A binder to this site on an Ig-like domain-containing protein from Haplochromini cichlids faced a mixed chemical surface: strands rich in arginine and lysine, interspersed with tryptophans and acidic residues and bordered by loops. All structures were computed, and the effects on binding are estimates that no experiment has tested.

Target sequence: MEVKDGEESIQLPFKSTGDLPDDIRVKWWRDDPEPMVMVHVYQNKSDQPDKQDEEYRGRTETSKKLLETGNLSLTLKHPTVSDTGRYRCRVDSRNIWREKTVLLKVGDQVWPFAHSL

Starting binder sequence: SLREALIRLLNLAPELLREILSLPNLNEEERRNVLERFRYDAEIAREKARRYYREYEENGRRERIERRRERLIRSLRRMLEDQAENIIEDIESQ

Folding the sequences together gives this model.
């Protein structure tokens, strides 16, 4: 998906069936570019900001009704070009295991190719 | 050698998987679940290792390639450790 730099927030989509078990773990990673970073953690019935990597703390949230609705979509606040990457959501419990990948590109501004060196 | 390091990256997941499967008291269904979870992570590791090797062949810039290798190893270890932690928690919650 593509969004412009300067958006207040965006949503990385992931929807499942509703009425999820309450022992579910929901973890969003950015696994490309390297290194992988932990973007958002929901576990033990709450968000776990201590488990997020620092660059995403305070910038992510999921639905308050994620268990009832199955809406696992990630809201990312104030996206910048540095948030461009491949995002993966892992959802598991003792009876459920599922993953989804979302490709995110942020901004109309094209960084010169050589600056990554 | 760098080629040896690439081969080790391709084998990272099997070593961790073998250690978890040696835990006592896993039944057949639990073993199957562990294998399936790590099979997914192993495919990600293979994809990233193949891309790393291709870039090494194309670019030849040793210092940039070495820093990318270090970041890749750290990332894959973190992913596999997270999977192992989840599996251990599920086994212990029975």
């Amino acid at each position: 998906m593509e969004v412009k730099d300067g958006e207040e927030s965006i949503q990385l989509p992931f929807k499942s069936t509703g009425d999820l078990p309450d022992d579910i773990r929901v973890k969003w990673w950015r696994d490309d570019p390297e290194p992988m970073v932990m973007v958002h953690v929901y576990q033990n019935k709450s968000d776990q900001p201590d488990k997020q990597d620092e660059e995403y703390r305070g910038r992510t949230e999921t639905s308050k009704k994620l268990l009832e609705t199955g809406n696992l979509s990630l809201t990312l606040k104030h996206p910048t070009v540095s948030d461009t990457g491949r995002y993966r959501c892992r959802v598991d419990s003792r009876n459920i295991w599922r993953e989804k990948t979302v490709l995110l590109k942020v901004g109309d501004q094209v960084w010169p190719f050589a600056h990554s060196l | 050698s760098l080629r040896e390091a690439l081969i080790r990256l391709l084998n990272l997941a099997p070593e961790l998987l073998r250690e978890i499967l040696s835990l006592p008291n896993l039944n057949e269904e639990e073993r199957r679940n562990v294998l399936e979870r790590f099979r997914y992570d192993a495919e990600i590791a293979r994809e990233k290792a193949r891309r790393y090797y291709r870039e090494y062949e194309e670019n030849g810039r040793r210092e940039r390639i070495e820093r990318r290798r270090e970041r890749l190893i750290r990332s894959l270890r973190r992913m596999l450790e997270d999977q192992a932690e989840n599996i251990i928690e599920d086994i212990e919650s029975q």

The starting minibinder, which met the target through its second and third helices, was the first template. Each variant was made from, and compared with, the best design up to that point. Residues belong to the binder unless assigned to the target.

With histidine in place of Asp41 and methionine in place of Arg64, predicted binding strength fell sharply. No reliable complex emerged. Asp41 had formed a salt bridge with target Arg90, whereas Arg64 had no stable contact, so the lost acid was the likelier cause.

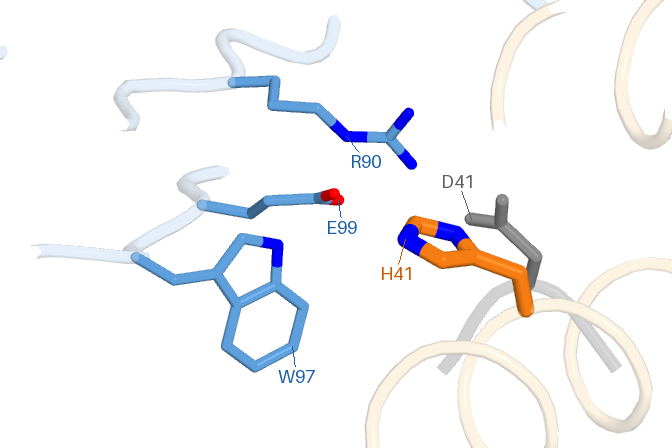
Histidine in place of Asp41, overlaid on the template pose near target Arg90, Trp97 and Glu99, with old side chains gray, new ones orange and target residues blue. In every panel, a dashed line is a polar contact in that particular model; a bond that most other predictions lack is treated as absent in the text.

Threonine in place of Asn27 looked like an improvement in the model and was carried forward. Neither residue at this loop position engaged the target. Elsewhere, Arg78 gained a hydrogen bond to the backbone of target Met36 and Gln94 packed against target Arg94, suggesting an indirect effect.

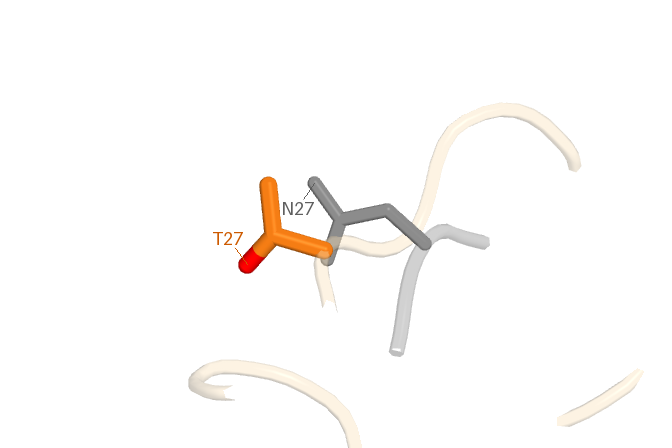
Threonine in place of Asn27, with no target residue close enough to show.

Against the template, the variant with leucine in place of Glu36, valine in place of Leu72, leucine in place of Ser75 and lysine in place of Arg78 was predicted to bind far more weakly. Its placement was uncertain. All four original residues had touched the target, and Ser75 and Arg78 had both hydrogen-bonded to its Met36 backbone. Leucine lacks the serine hydroxyl, but no single cause could be isolated.

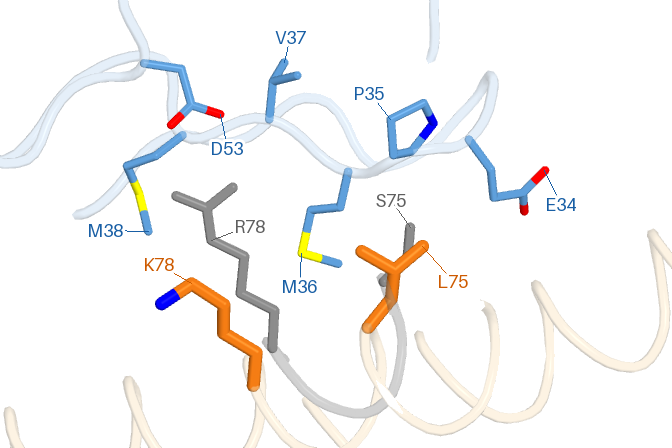
Leucine in place of Ser75 and lysine in place of Arg78, overlaid on the template pose near target Met36 and Asp53.

For arginine in place of Glu47, computed binding strength dropped steeply. Glu47 had paired with target Arg86, and the variant found no dependable pose. Reversing the charge presumably turned attraction into repulsion.

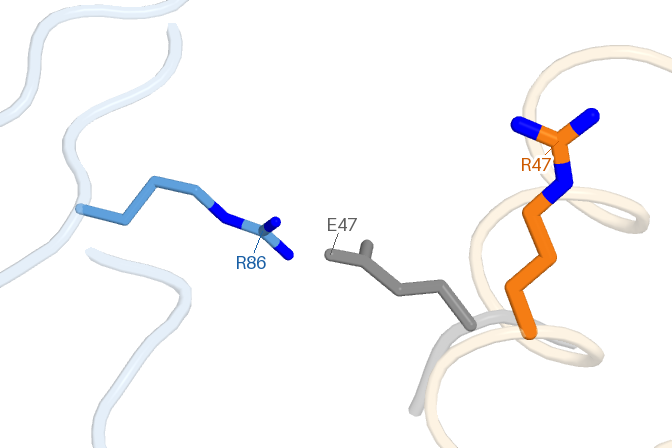
Arginine in place of Glu47, overlaid on the template pose near target Arg86.

The mutant with asparagine in place of Glu36, serine in place of Ile44, proline in place of Lys48 and asparagine in place of Arg51 looked like a large step backward in the prediction. It did not dock convincingly. Ile44 had rested against target Arg88, while Lys48 and Arg51 had paired with target Glu34 and Asp32. Both positive charges were removed, and proline may also have distorted the second helix.

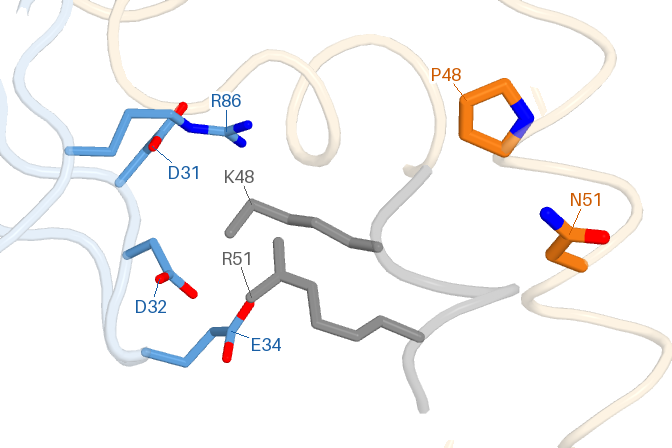
Proline in place of Lys48 and asparagine in place of Arg51, overlaid on the template pose near target Asp31, Asp32 and Glu34.

With valine in place of Ile44, lysine in place of Arg68, and serines in place of Arg74 and Arg78, the variant was expected to bind much more weakly than the template. No clear binding mode remained. The first two mutations were conservative, and Arg74 had only grazed the target. Losing the bonds from Arg78 to target Met36 and Asp53 was one plausible cause.

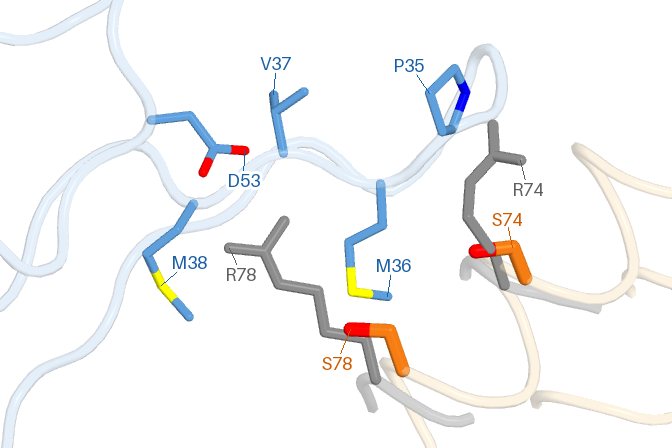
Serines in place of Arg74 and Arg78, overlaid on the template pose near target Pro35, Met36 and Asp53.

For methionine in place of Glu30, tyrosine in place of Asp82, glutamate in place of Gln83 and glutamate in place of Asp90, predicted affinity shrank greatly. The complex was poorly defined. Asp82 had bridged target Lys27 and Arg90, a role that a bulky, neutral tyrosine would fill poorly, although the other mutations may have contributed.

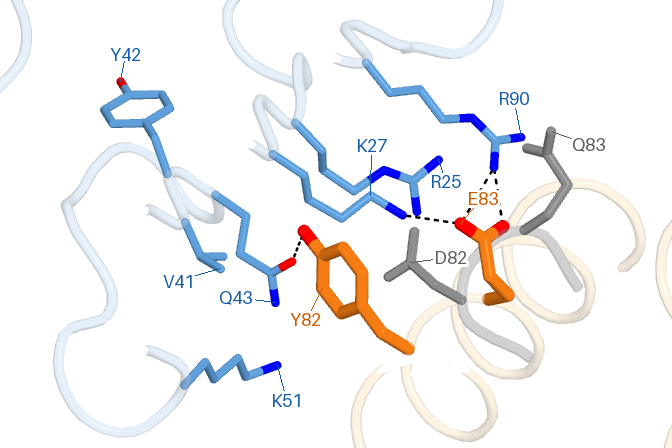
Tyrosine in place of Asp82 and glutamate in place of Gln83, near target Arg25, Lys27 and Arg90.

The mutant with arginine in place of Leu35, tyrosines in place of Leu72 and Met79, and aspartate in place of Asn86 was a predicted improvement and became the template. Tyr72 added target Pro35 to the existing contact with target Glu34, and Tyr79 covered target Trp29 as well as Met36. Asp86 exchanged hydrogen bonds for salt bridges to target Arg25 and Lys27, despite lying near target Asp92. Arg35 made no steady contact. Broader aromatic packing and better charge pairing may both have helped.

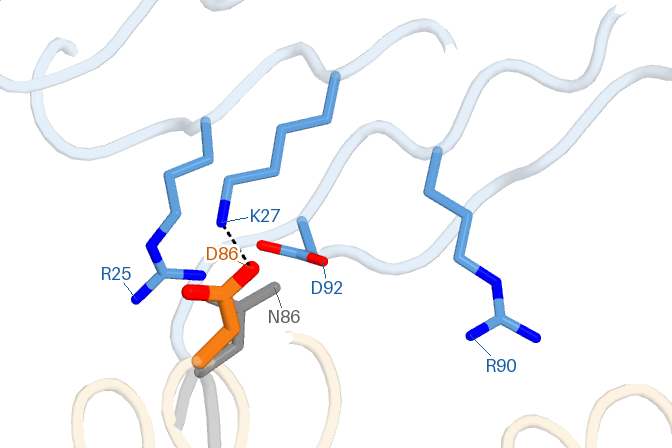
Aspartate in place of Asn86, near target Arg25, Lys27 and Asp92.

Relative to this template, tyrosine in place of Arg37, leucine in place of Tyr79, tryptophan in place of Asp86 and glutamine in place of Ile91 gave far weaker predicted binding. No trustworthy pose was obtained. The mutations removed the ring at position 79 and the charges through which Arg37 had paired with target Asp92 and Asp86 with target Arg25 and Lys27. Any of these losses could have mattered.

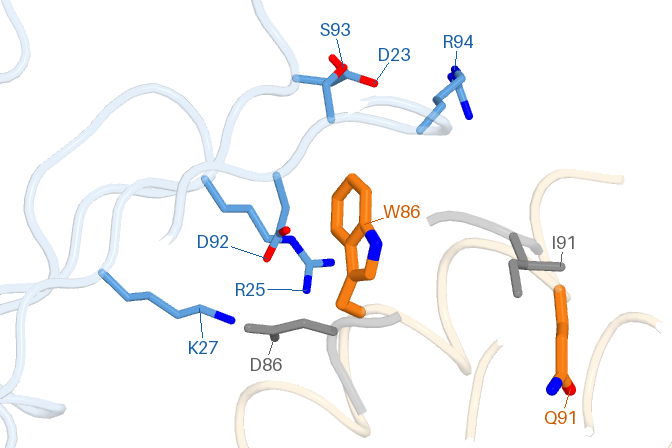
Tryptophan in place of Asp86 and glutamine in place of Ile91, near target Arg25, Lys27 and Arg94.

With tyrosine in place of Lys48 and glutamate in place of Asp86, modeled binding strength declined markedly. Tyr48 kept the hydrogen bond to the backbone of target Asp31 but lost packing against target Glu34 and Met36. Glu86 retained both salt bridges, yet neighboring Asp82 and Glu89 lost theirs to the same target residues, Lys27 and Arg25. The longer acid may have unsettled this network, but its effect was not separated from that of Tyr48.

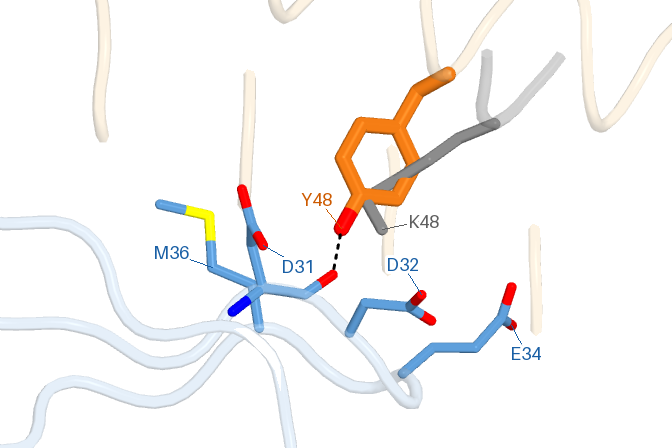
Tyrosine in place of Lys48, near target Asp31, Glu34 and Met36.

Glutamine in place of Tyr79 appeared in the model to be a major setback. Tyrosine had lain against target Trp29 and Met36, whereas the variant had no reliable placement. A smaller, polar amide was probably a poor cover for this hydrophobic patch.

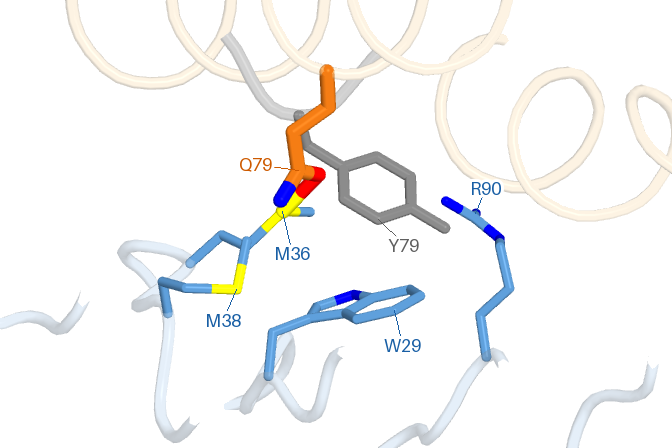
Glutamine in place of Tyr79, near target Trp29 and Met36.

Compared with the template, the variant with arginine in place of Tyr72, glutamate in place of Asp82, lysine in place of Glu89 and alanine in place of Asp90 was predicted to bind far less tightly. Its pose was unresolved. Glu89 and Asp90 had both paired with target Arg25, so reversing one charge and deleting the other likely contributed, as might losing the Tyr72 ring.

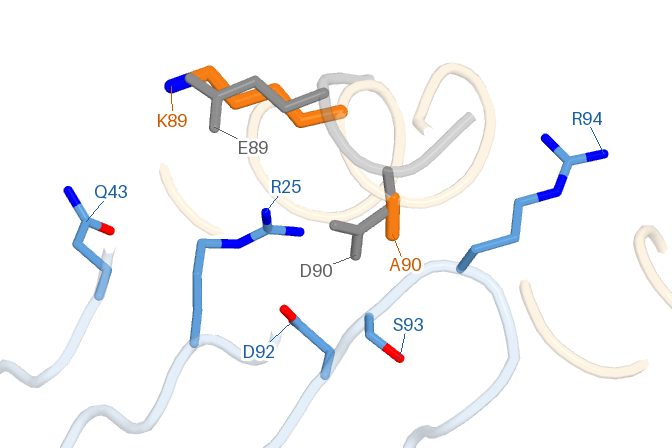
Lysine in place of Glu89 and alanine in place of Asp90, near target Arg25, Ser93 and Arg94.

For tyrosine in place of Asp41 and arginine in place of Tyr79, expected binding strength decreased. The binder shifted on the target. Tyr41 hydrogen-bonded to target Glu99, and the bridge to target Arg90 was gone. Arg79 still touched target Trp29 and Met36 and paired with target Glu99, but approached the like charge of target Arg88. Glu47 lost its bridge to target Arg86. The new contacts apparently did not offset the losses.

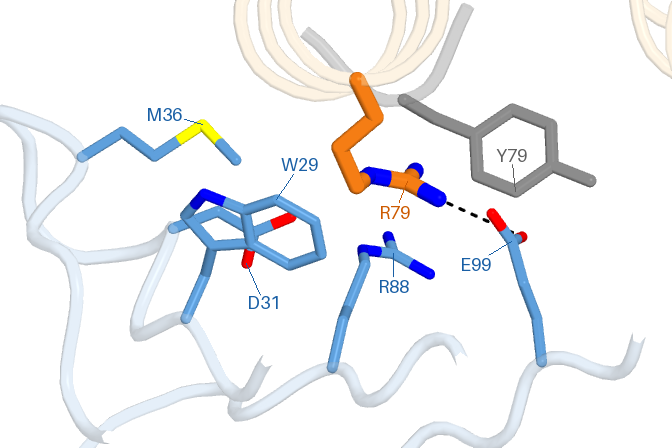
Arginine in place of Tyr79, with the earlier binder overlaid on the new pose, near target Trp29, Met36, Arg88 and Glu99.

Arginine in place of Gln83 looked like a gain in the prediction and was retained. Glutamine had hydrogen-bonded to and packed against target Arg90. Arginine kept the packing and formed a salt bridge with target Asp92, which seemingly outweighed having two positive charges close together.

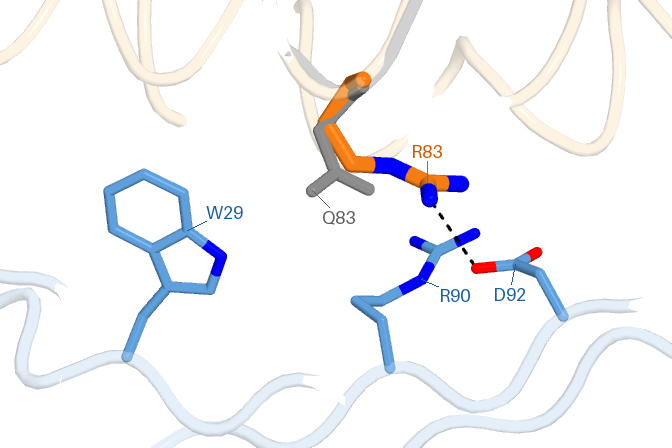
Arginine in place of Gln83, near target Trp29, Arg90 and Asp92.

With valine in place of Leu6 and glutamate in place of Asn11, the variant was computed to bind more tightly and replaced the template. Both positions lay in the first helix, without stable target contacts before or after. Tyr40 and Ser75 gained hydrogen bonds to target Glu99 and the target Met36 backbone, while other contacts disappeared. The contacts did not clearly explain the gain.

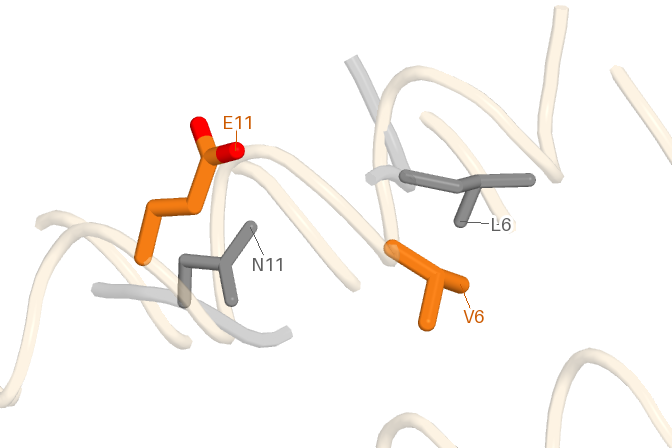
Valine in place of Leu6 and glutamate in place of Asn11, with no target residue close enough to show.

For isoleucine in place of Asn33 and serine in place of Asp86, predicted binding strength fell substantially. No credible complex formed. Asn33 had packed against target Trp97, and Asp86 had bridged target Arg25 and Lys27. Serine was probably too short to supply either those bridges or the hydrogen bonds of the original asparagine, although Ile33 may have shared responsibility.

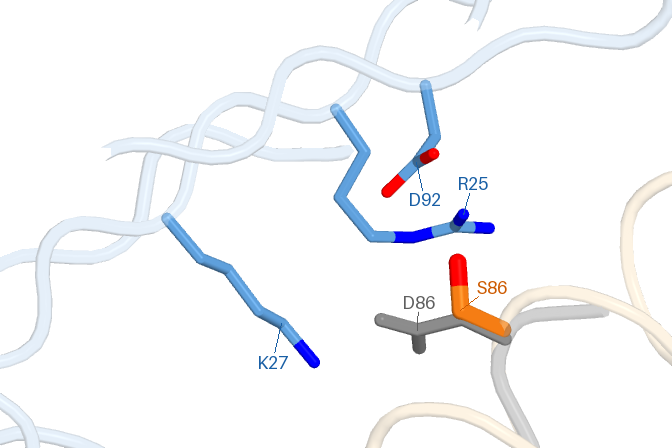
Serine in place of Asp86, overlaid on the template pose near target Arg25, Lys27 and Asp92.

The best design overall carried Val6, Glu11, Thr27, Arg35, Tyr72, Tyr79, Arg83 and Asp86. It had a confidently modeled interface and was predicted to bind far better than the starting binder.

Final binder sequence: SLREAVIRLLELAPELLREILSLPNLTEEERRNVRERFRYDAEIAREKARRYYREYEENGRRERIERRRERYIRSLRRYLEDRAEDIIEDIESQ

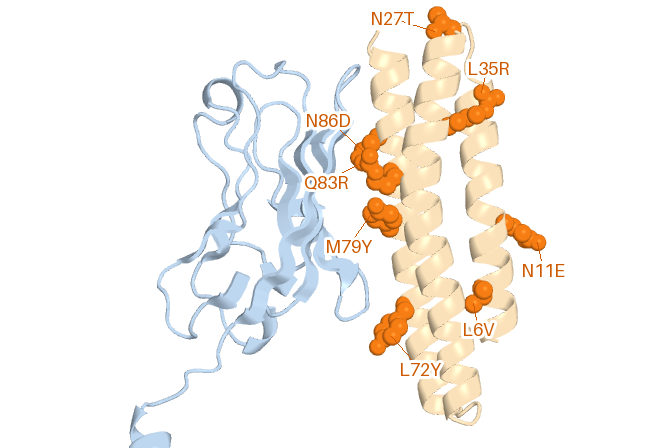
The final complex, with the target pale blue, the binder pale orange and side chains differing from the start as orange spheres.

The predictions favored a binder that matched the target's charges locally. Acids at positions 82, 86, 89 and 90 met target Arg25 and Lys27, and Asp41 met target Arg90. Arg37 and Arg83 paired with target Asp92, and Lys48 and Arg51 with target Glu34. Between these charges, the models favored tyrosine at 79 over target Trp29 and Met36, supported by Tyr72 against target Pro35 and the small Ser75 bonding to the target Met36 backbone.

The clearest changes to avoid, each tested alone, were glutamine at 79 and arginine at 47, although the Glu47 salt bridge was absent from the final model. Combined mutations also argued, less directly, against removing the acids that faced the target's basic strands, introducing bulky rings at 82 or 86, or placing proline within the second helix.